# Tuning a nanobody against a Bacteroidota HAD-superfamily hydrolase

A phenylalanine projects from a helix of this HAD-superfamily hydrolase from Bacteroidota, offering an aromatic ring among charged and polar neighbours. The binder is a nanobody, a single antibody domain with three variable loops, CDR1 to CDR3. All structures here are computed, and every shift in binding is a prediction rather than a measurement.

Target sequence: MNKDVKAIVFDLGGVLLDLDFQKTFHAMSEVLQMEFSPENISDETNNLLAEYEKGKVRTETLIWHLQRLNKEVIVPEPSAMIMAWNAMLVGFKQSKLDILKQLKMDYRLYLLSNTNELHLKRIDQILLEQYHIQDFEGAFFDKAYYSHLIGMRKPDSEIYHFVTQDIGISPEKILFIDDNVANISAAEQYGWQTILYDVNTDLADNLQHRLKFL

Starting nanobody: QVQLQESGGGLVQAGGSLRLSCAASGRGGVFLNMGWFRQAPGKEREFVTAINLLKDSTNYADSVKGRFTISRDNAKNTAYLQMNSLKPEDTAVYYCAGSYSKDGFSGGSYDYWGQGTQVTVSS

Structure prediction before any mutation:
């Protein structure tokens, strides 16, 4: 290991938080009585979702749009749409939270998440229900960066620059862990060290191989 | 749950200096722009200065250019306002504010505000 890591930046969904996208695609399809999938989402809807992830679209505007995707059926209740939207959020494994506690002793820890208002509210509920955690960021991280709050998202180059400037650590001393190829590629181009995380592998093993003494 | 807390206000003689601090805490306390505004008795609140956290660039109202300096400490989520060569006309309540909007750099939309700190400049 020829580069000292000083800071570790974690993705949330797919790394720390277990996701199942099929639960949302299935639930949305049932509520809307139409196929809702990555292949069938219109450019208009995709643009709206991207803007929602940047905090540029209000939740009520997103829900209004989604409710009306199938004009052949009665408009679903907002609560049914929100439940379907959140269905992909499975939960947290204790082992991953334990890794964060261990790493916090030797590293600065950061969270960098593409997320939205609805998901973050549901994630707070999950952490409270599973672990009685009310302050996730304060318990595990030096800072958390949420796309919908700062108005920037991965893999746009500006977010890596913003986070690097705010952390104040040289890019080559930052280790970024994410399960998305585009996010990892953009971080590498900026000069961060990276782990492309495979959700079917142990997070601790991935970190131990990179950090050498874990 | 973002909170902004100002400190460092007080009474100072004309020509003197003060340093104000604004600490941001809570979820989302990393703003794109942090700014200072002021309000004298009976007047509307006016823009004083802002710092953009992405580009580390600054913007100043004409009335304070060359006398006031905004800076930040990212580790502490804190912005500072160094006020030199103070004049009685600088007497006001100074408010710290945070914005995720790019127009905050020019004094535009600010959604998060501190409680304010009094600065009084005696002649």

Residues are numbered sequentially along each chain, not by an antibody scheme. At the start, the nanobody's Val30 and Leu54 rest on that ring, the target's Phe162. Nanobody Arg27 lies against the target's Leu120, Tyr146 and Leu149 and forms salt bridges with Asp124 and Glu137. Nanobody Tyr100 also meets Leu149, while framework residues Asn74 and Asn77 hydrogen-bond to the target's Lys143.

All changes are in the nanobody. Each mutant is made from the best design so far, the incumbent, and compared with it.

## Arginine 27 to methionine, tyrosine 100 to glutamate

Predicted binding is greatly reduced, and the starting design remains the incumbent. The mutant has no reliable docked position. Methionine in CDR1 cannot pair with the target's Asp124 and Glu137, and glutamate in CDR3 puts a charge where a ring met Leu149. Either could be responsible.

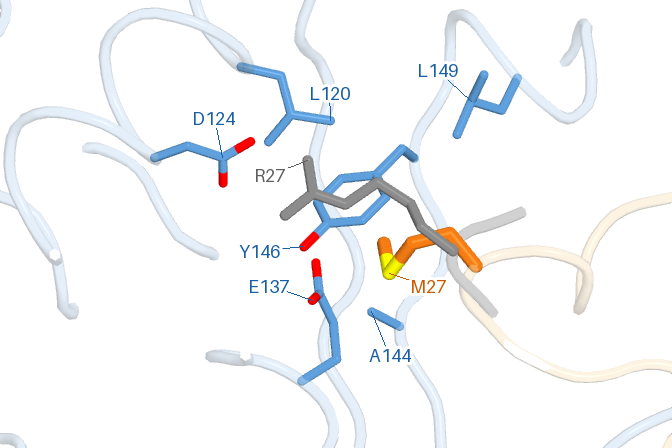
Arginine 27 to methionine, laid onto the earlier pose near target Asp124, Glu137 and Tyr146, with the old side chain gray, the new one orange and target residues blue. Dashes in these pictures mark polar contacts in a single prediction; the description keeps to bonds found in a majority of the models.

## Methionine 34 to tryptophan, leucine 53 to isoleucine

This pair is expected to enhance affinity and becomes the incumbent. In CDR2, Leu53 only grazes the target's Phe162, whereas isoleucine settles against it. Position 34, in CDR1, makes no lasting contact with either side chain. Elsewhere, nanobody Leu32 gains packing on Met152 and Phe162, and Lys102 pairs with the target's Glu158, although Val30 leaves Lys143. Better coverage of the ring is a plausible cause, but the two changes share the credit.

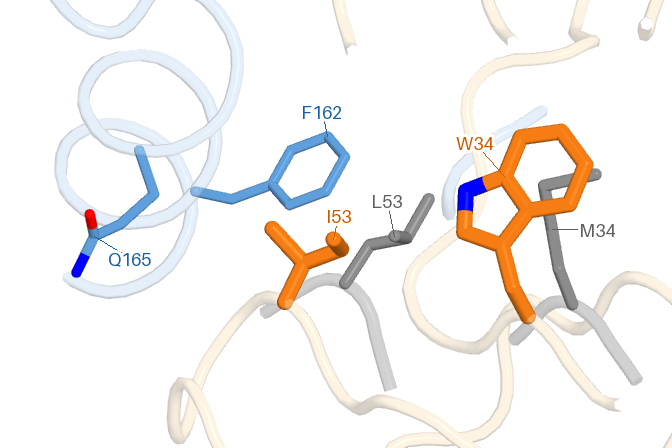
Leucine 53 to isoleucine and methionine 34 to tryptophan, with target Phe162 and Gln165.

## Tyrosine 100 to arginine

Predicted binding is improved, and Arg100 is carried forward. By now the tyrosine lies against the target's Leu149 and Ile150. Arginine gives up Ile150 but keeps Leu149 and hydrogen-bonds to its backbone, a combination that suits a long aliphatic stem with a polar tip. Nanobody Val30 also gains Lys143 and Ile150, and Ile53 reaches Gln165, while Asn74 loses its backbone bond to Lys143. The benefit may therefore be spread across the interface.

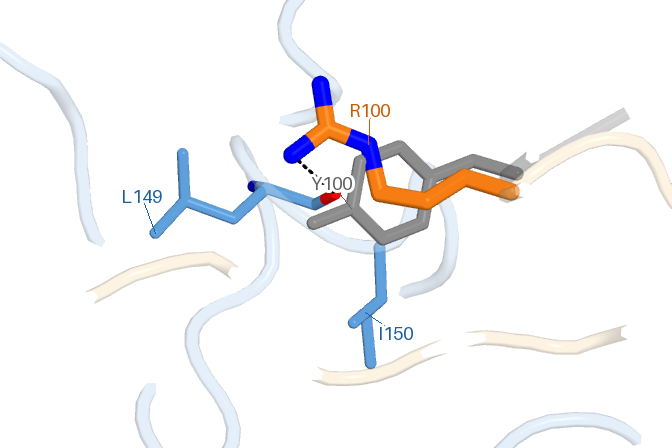
Tyrosine 100 to arginine, beside target Leu149 and Ile150.

## Leucine 54 to isoleucine, aspartate 56 to isoleucine

These CDR2 changes sharply reduce predicted binding, so the incumbent stands. Leu54 packs on the target's Phe162 and makes a backbone hydrogen bond to His161, while Asp56 only brushes Gln165. The mutant yields no dependable pose. Branching close to the backbone might disturb the loop at either position.

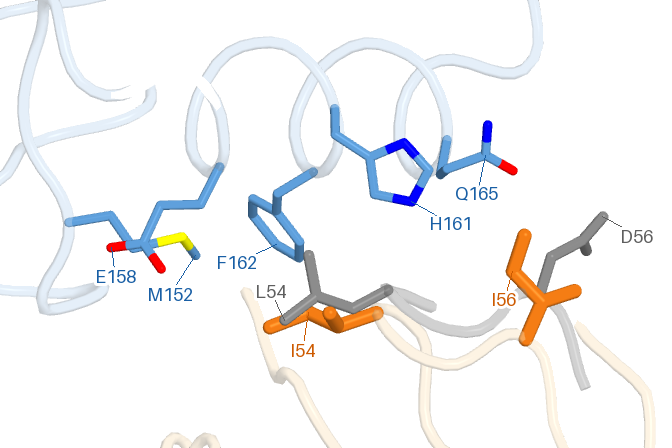
Leucine 54 and aspartate 56 to isoleucine, near target His161, Phe162 and Gln165.

## Arginine 100 to valine

Predicted binding is reduced, and arginine stays. Valine cannot make the side-chain hydrogen bond to the backbone of the target's Leu149, and only skims Leu149 and Ile150. In the framework, Arg72 loses its bonds to the target's Gln165 and Asp166, and Asn74 leaves Ile167 while regaining Lys143. In this setting, the shorter side chain seems to give up a contact without replacing it.

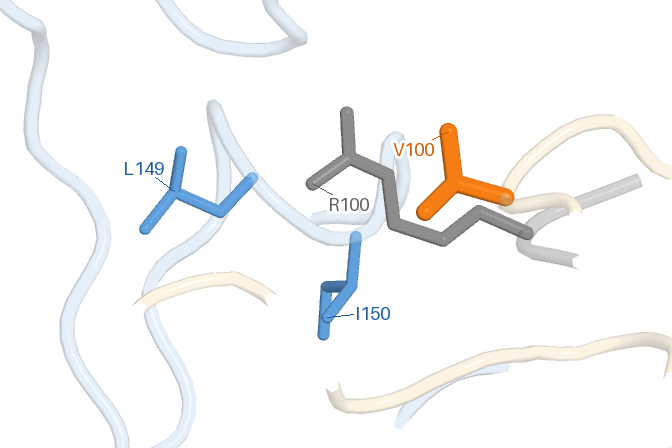
Arginine 100 to valine, beside target Leu149 and Ile150.

## Arginine 27 to proline, glycine 28 to alanine

A large loss of affinity is expected, and neither change is kept. No trustworthy complex emerges. Proline cannot reproduce arginine's salt bridges or its long reach across the target's Leu120, Tyr146 and Leu149. Gly28 hardly meets Leu149, but both replacements restrict the backbone and could reshape CDR1.

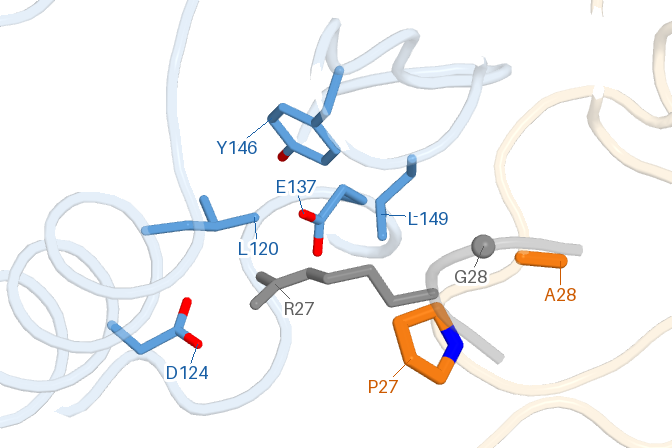
Arginine 27 to proline and glycine 28 to alanine, laid onto the earlier pose near target Asp124, Glu137 and Leu149.

## Leucine 54 to asparagine, lysine 55 to aspartate

Predicted binding falls steeply, leaving the incumbent in place. Asn54 keeps the backbone bond to the target's His161, but packs on that histidine instead of Phe162. Position 55 has no stable contact before or after its charge is reversed. Nanobody Ile53 loses Gln165, and Arg72 loses Gln165 and Asp166. New contacts from Asn74 to Lys143 and Arg100 to Ile150 apparently do not compensate.

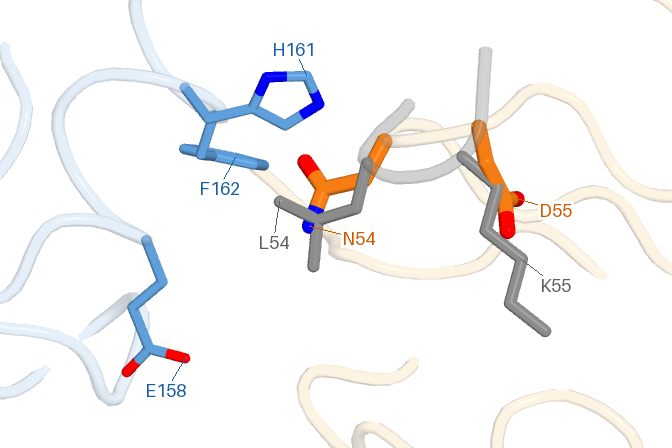
Leucine 54 to asparagine and lysine 55 to aspartate, with target Glu158, His161 and Phe162.

## Glycine 29 to alanine

Adding this methyl group improves predicted binding, and the mutant becomes the incumbent. The contacts offer no explanation, since neither residue steadily touches the target. Alanine may favor a useful shape of CDR1 by limiting its flexibility, but that is conjecture.

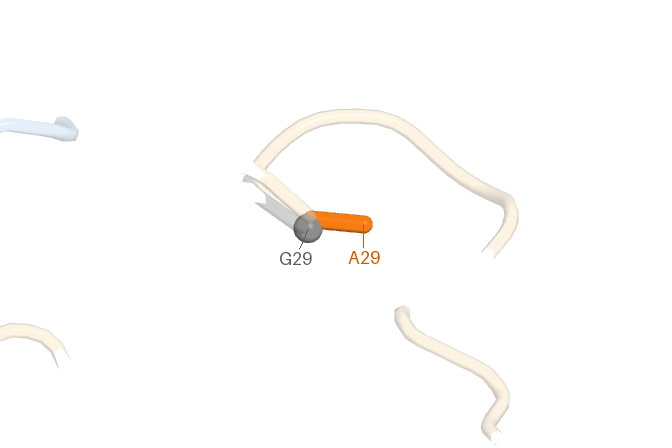
Glycine 29 to alanine, with no target residue close enough to be drawn.

## Phenylalanine 31 to tyrosine, isoleucine 53 to valine

The mutant is expected to bind far more weakly and is set aside. Its placement on the target is uncertain. Phe31, in CDR1, has only a glancing contact with the target's Phe162, while Ile53 lies against Phe162, Gln165 and Asp166. Valine may be too short to fill that space, or the added hydroxyl at 31 may be hard to accommodate.

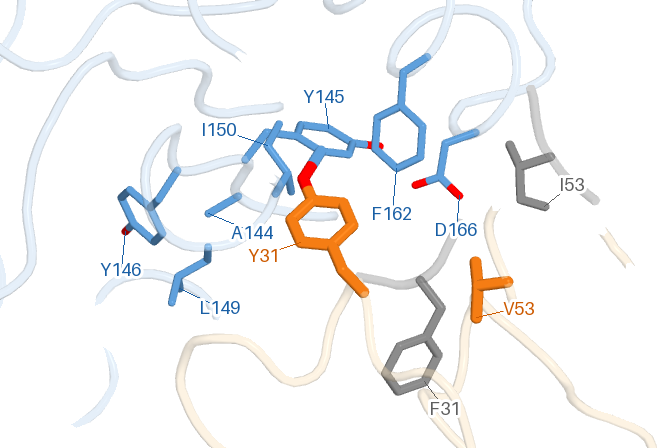
Phenylalanine 31 to tyrosine and isoleucine 53 to valine, near target Tyr145, Phe162 and Asp166.

## Phenylalanine 31 to leucine, isoleucine 53 to glutamate

Predicted binding is greatly reduced, and the incumbent is retained. Again no pose can be trusted. Glutamate would bring a negative charge beside the target's Phe162 and Asp166, an unfavorable match for both. Removing the ring at 31 could also matter if it supports the loop.

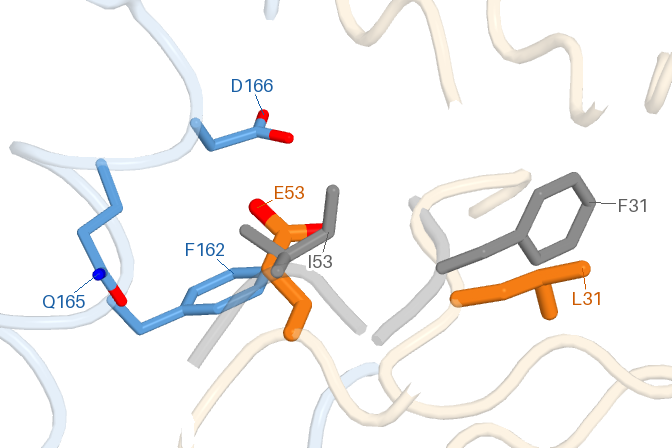
Phenylalanine 31 to leucine and isoleucine 53 to glutamate, with target Phe162, Gln165 and Asp166.

## Leucine 54 to asparagine

On its own, this change is expected to reduce affinity, so leucine stays. Asn54 loses both the target's Phe162 and the backbone bond to His161, and merely brushes Gln165. Nanobody Val30 leaves Ile150, Leu32 leaves Met152 and Arg72 loses its bond to Gln165, though Asn74 regains Lys143. Both asparagine mutants abandon the ring at this position, suggesting that a polar amide is a poor partner for it.

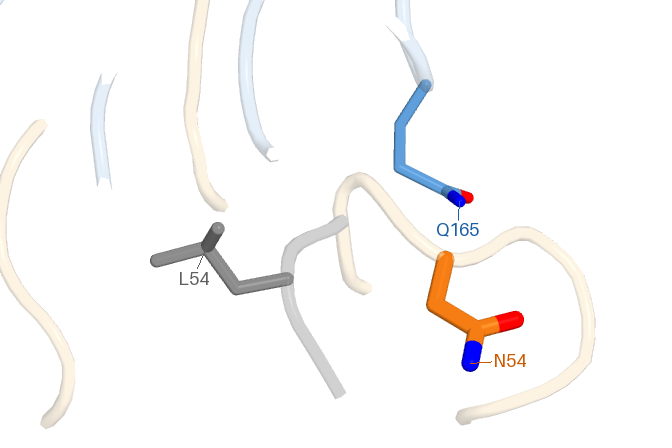
Leucine 54 to asparagine near target Gln165, with the old binder laid onto the new pose.

## Glycine 28 to lysine, leucine 54 to phenylalanine, arginine 100 to serine

Together these lower predicted binding by a wide margin, and none is kept. Lys28 packs on the target's Leu149, and Phe54 preserves the His161 bond and Phe162 contact while adding Glu158. Ser100, however, loses the hydrogen bond to Leu149 and scarcely reaches it or Ile150. That loss may contribute, but the effects cannot be separated. Added contacts do not guarantee a better design.

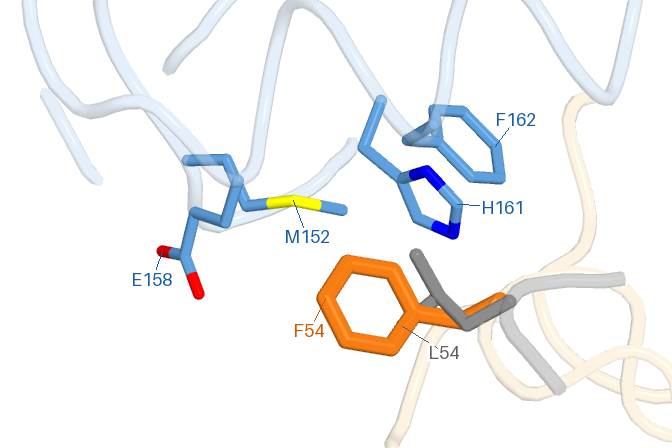
Leucine 54 to phenylalanine, among target Met152, Glu158, His161 and Phe162.

## Arginine 27 to tryptophan

This single change greatly reduces predicted binding, and Arg27 is retained. The mutant finds no convincing pose. Tryptophan offers ample nonpolar surface, but it is rigid, bulky and unable to form salt bridges with the target's Asp124 and Glu137. The site probably needs arginine's charge, its slender shape or both.

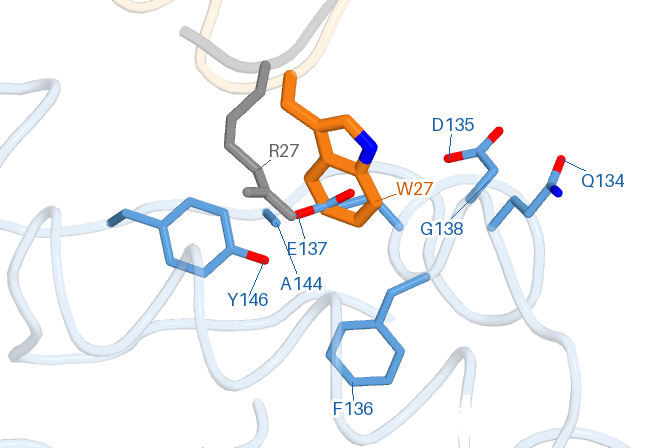
Arginine 27 to tryptophan, laid onto the earlier pose near target Phe136, Glu137 and Tyr146.

## Leucine 54 to lysine

Expected affinity drops sharply, so the incumbent holds. Leucine's contacts with the target's His161 and Phe162 give way to an unresolved binding mode. Although the target's Glu158 is nearby, a flexible, charged side chain appears to be a poor substitute for leucine against the ring.

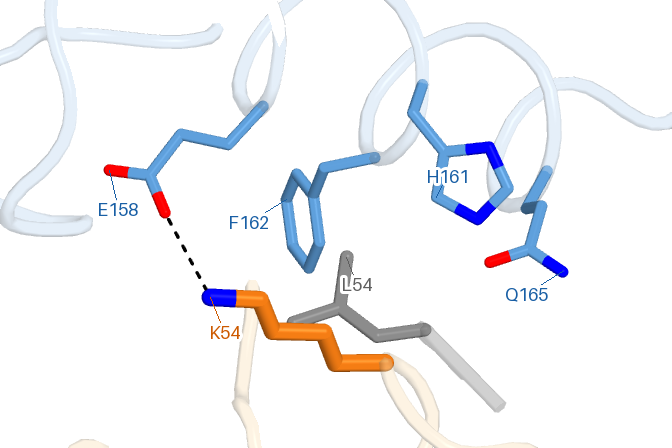
Leucine 54 to lysine, near target Glu158, His161 and Phe162.

## Arginine 27 to serine, glycine 28 to asparagine, arginine 100 to asparagine

Predicted binding is far weaker, and the mutant is discarded. It cannot be placed reliably. Both arginines lie against the target's Leu149, and short polar residues would likely lose that packing along with the salt bridges at 27. The part played by Asn28 is unknown.

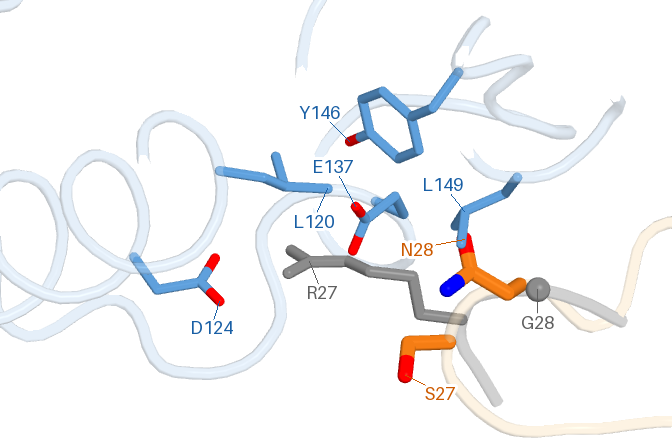
Arginine 27 to serine and glycine 28 to asparagine, laid onto the earlier pose near target Asp124, Glu137 and Leu149.

## Arginine 27 to leucine, phenylalanine 31 to tyrosine, leucine 54 to tryptophan

This combination is expected to reduce affinity severely, and the incumbent continues. No credible pose is found. Leu27 cannot pair with the target's Asp124 and Glu137, while the other changes add bulk near Phe162. The result fits the earlier replacements of Arg27 without singling out that position.

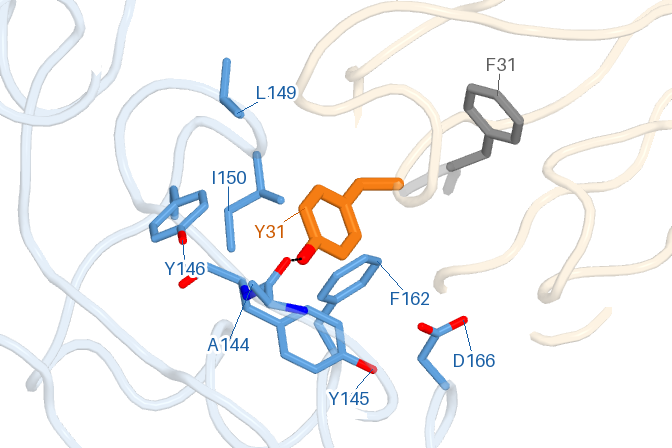
Phenylalanine 31 to tyrosine, near target Tyr145, Ile150 and Phe162.

## Isoleucine 53 to threonine

Predicted binding is greatly reduced, so isoleucine stays. Threonine is similarly branched but smaller and polar. It makes only faint contact with the target's Phe162 and no longer packs on Gln165 or Asp166. Nanobody Leu32, Arg72 and Lys102 also lose Met152, Gln165 and Glu158, respectively. A full nonpolar side chain here seems to help seat the surrounding interface.

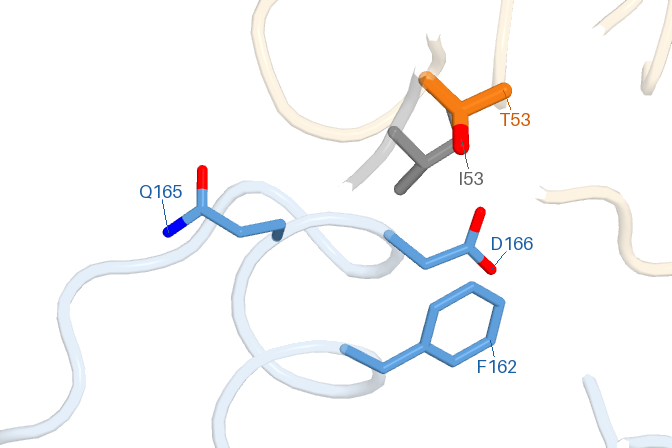
Isoleucine 53 to threonine, with target Phe162, Gln165 and Asp166.

## Leucine 32 to isoleucine, serine 99 to threonine, arginine 100 to valine

Predicted binding is improved, and this mutant becomes the incumbent. In CDR1, Ile32 keeps leucine's contacts with the target's Met152 and Phe162. Position 99, in CDR3, still makes no lasting contact. Val100 gives up Leu149 but packs on Ile150, a good nonpolar match. The gain comes even though nanobody Arg72 loses its Gln165 bond and approaches the like-charged Lys143, and Asn74 leaves Asp166.

Valine alone at 100 was unfavorable earlier. Ile32, Thr99 or the intervening Ala29 may position it differently, so no single change can be credited.

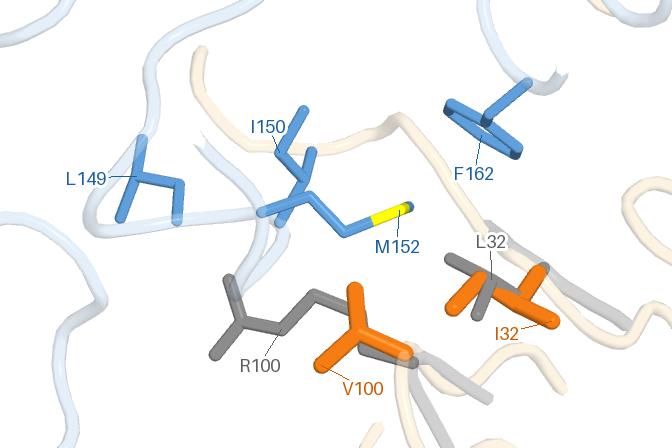
Leucine 32 to isoleucine and arginine 100 to valine, with target Leu149, Ile150, Met152 and Phe162.

## The resulting design

The last incumbent is the best overall, with a confidently modelled interface and far better predicted binding than the start. It carries Ala29, Ile32, Trp34, Ile53, Thr99 and Val100.

Final nanobody: QVQLQESGGGLVQAGGSLRLSCAASGRGAVFINWGWFRQAPGKEREFVTAINILKDSTNYADSVKGRFTISRDNAKNTAYLQMNSLKPEDTAVYYCAGTVSKDGFSGGSYDYWGQGTQVTVSS

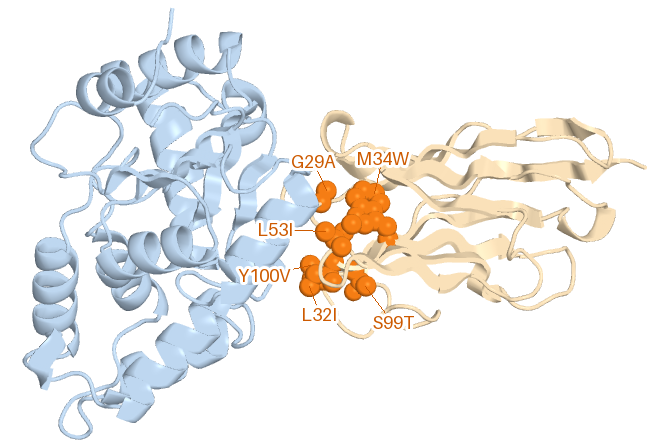
The final complex, with the target pale blue, the nanobody pale orange and side chains that differ from the start as orange spheres.

## What the target asks of a binder

The predictions favor aliphatic side chains around the target's Phe162, supplied by nanobody Val30, Ile32, Ile53 and Leu54, with the backbone of 54 bonded to His161. They also favor arginine at 27, which combines packing on Leu120, Tyr146 and Leu149 with salt bridges to Asp124 and Glu137. Every mutant lacking it fares far worse, though only tryptophan is tested alone.

Polar contacts border this core in the final model: nanobody Lys102 with Glu158, Arg72 with Asp166 and Asn77 with Lys143. Position 100 depends on context, with arginine engaging Leu149 in one setting and valine meeting Ile150 in another. Alanine is favored over glycine at 29 despite making no steady contact.

The predictions argue against replacing Arg27, placing polar or charged residues at 53 or 54, and assuming that one nonpolar side chain can stand in for another around Phe162.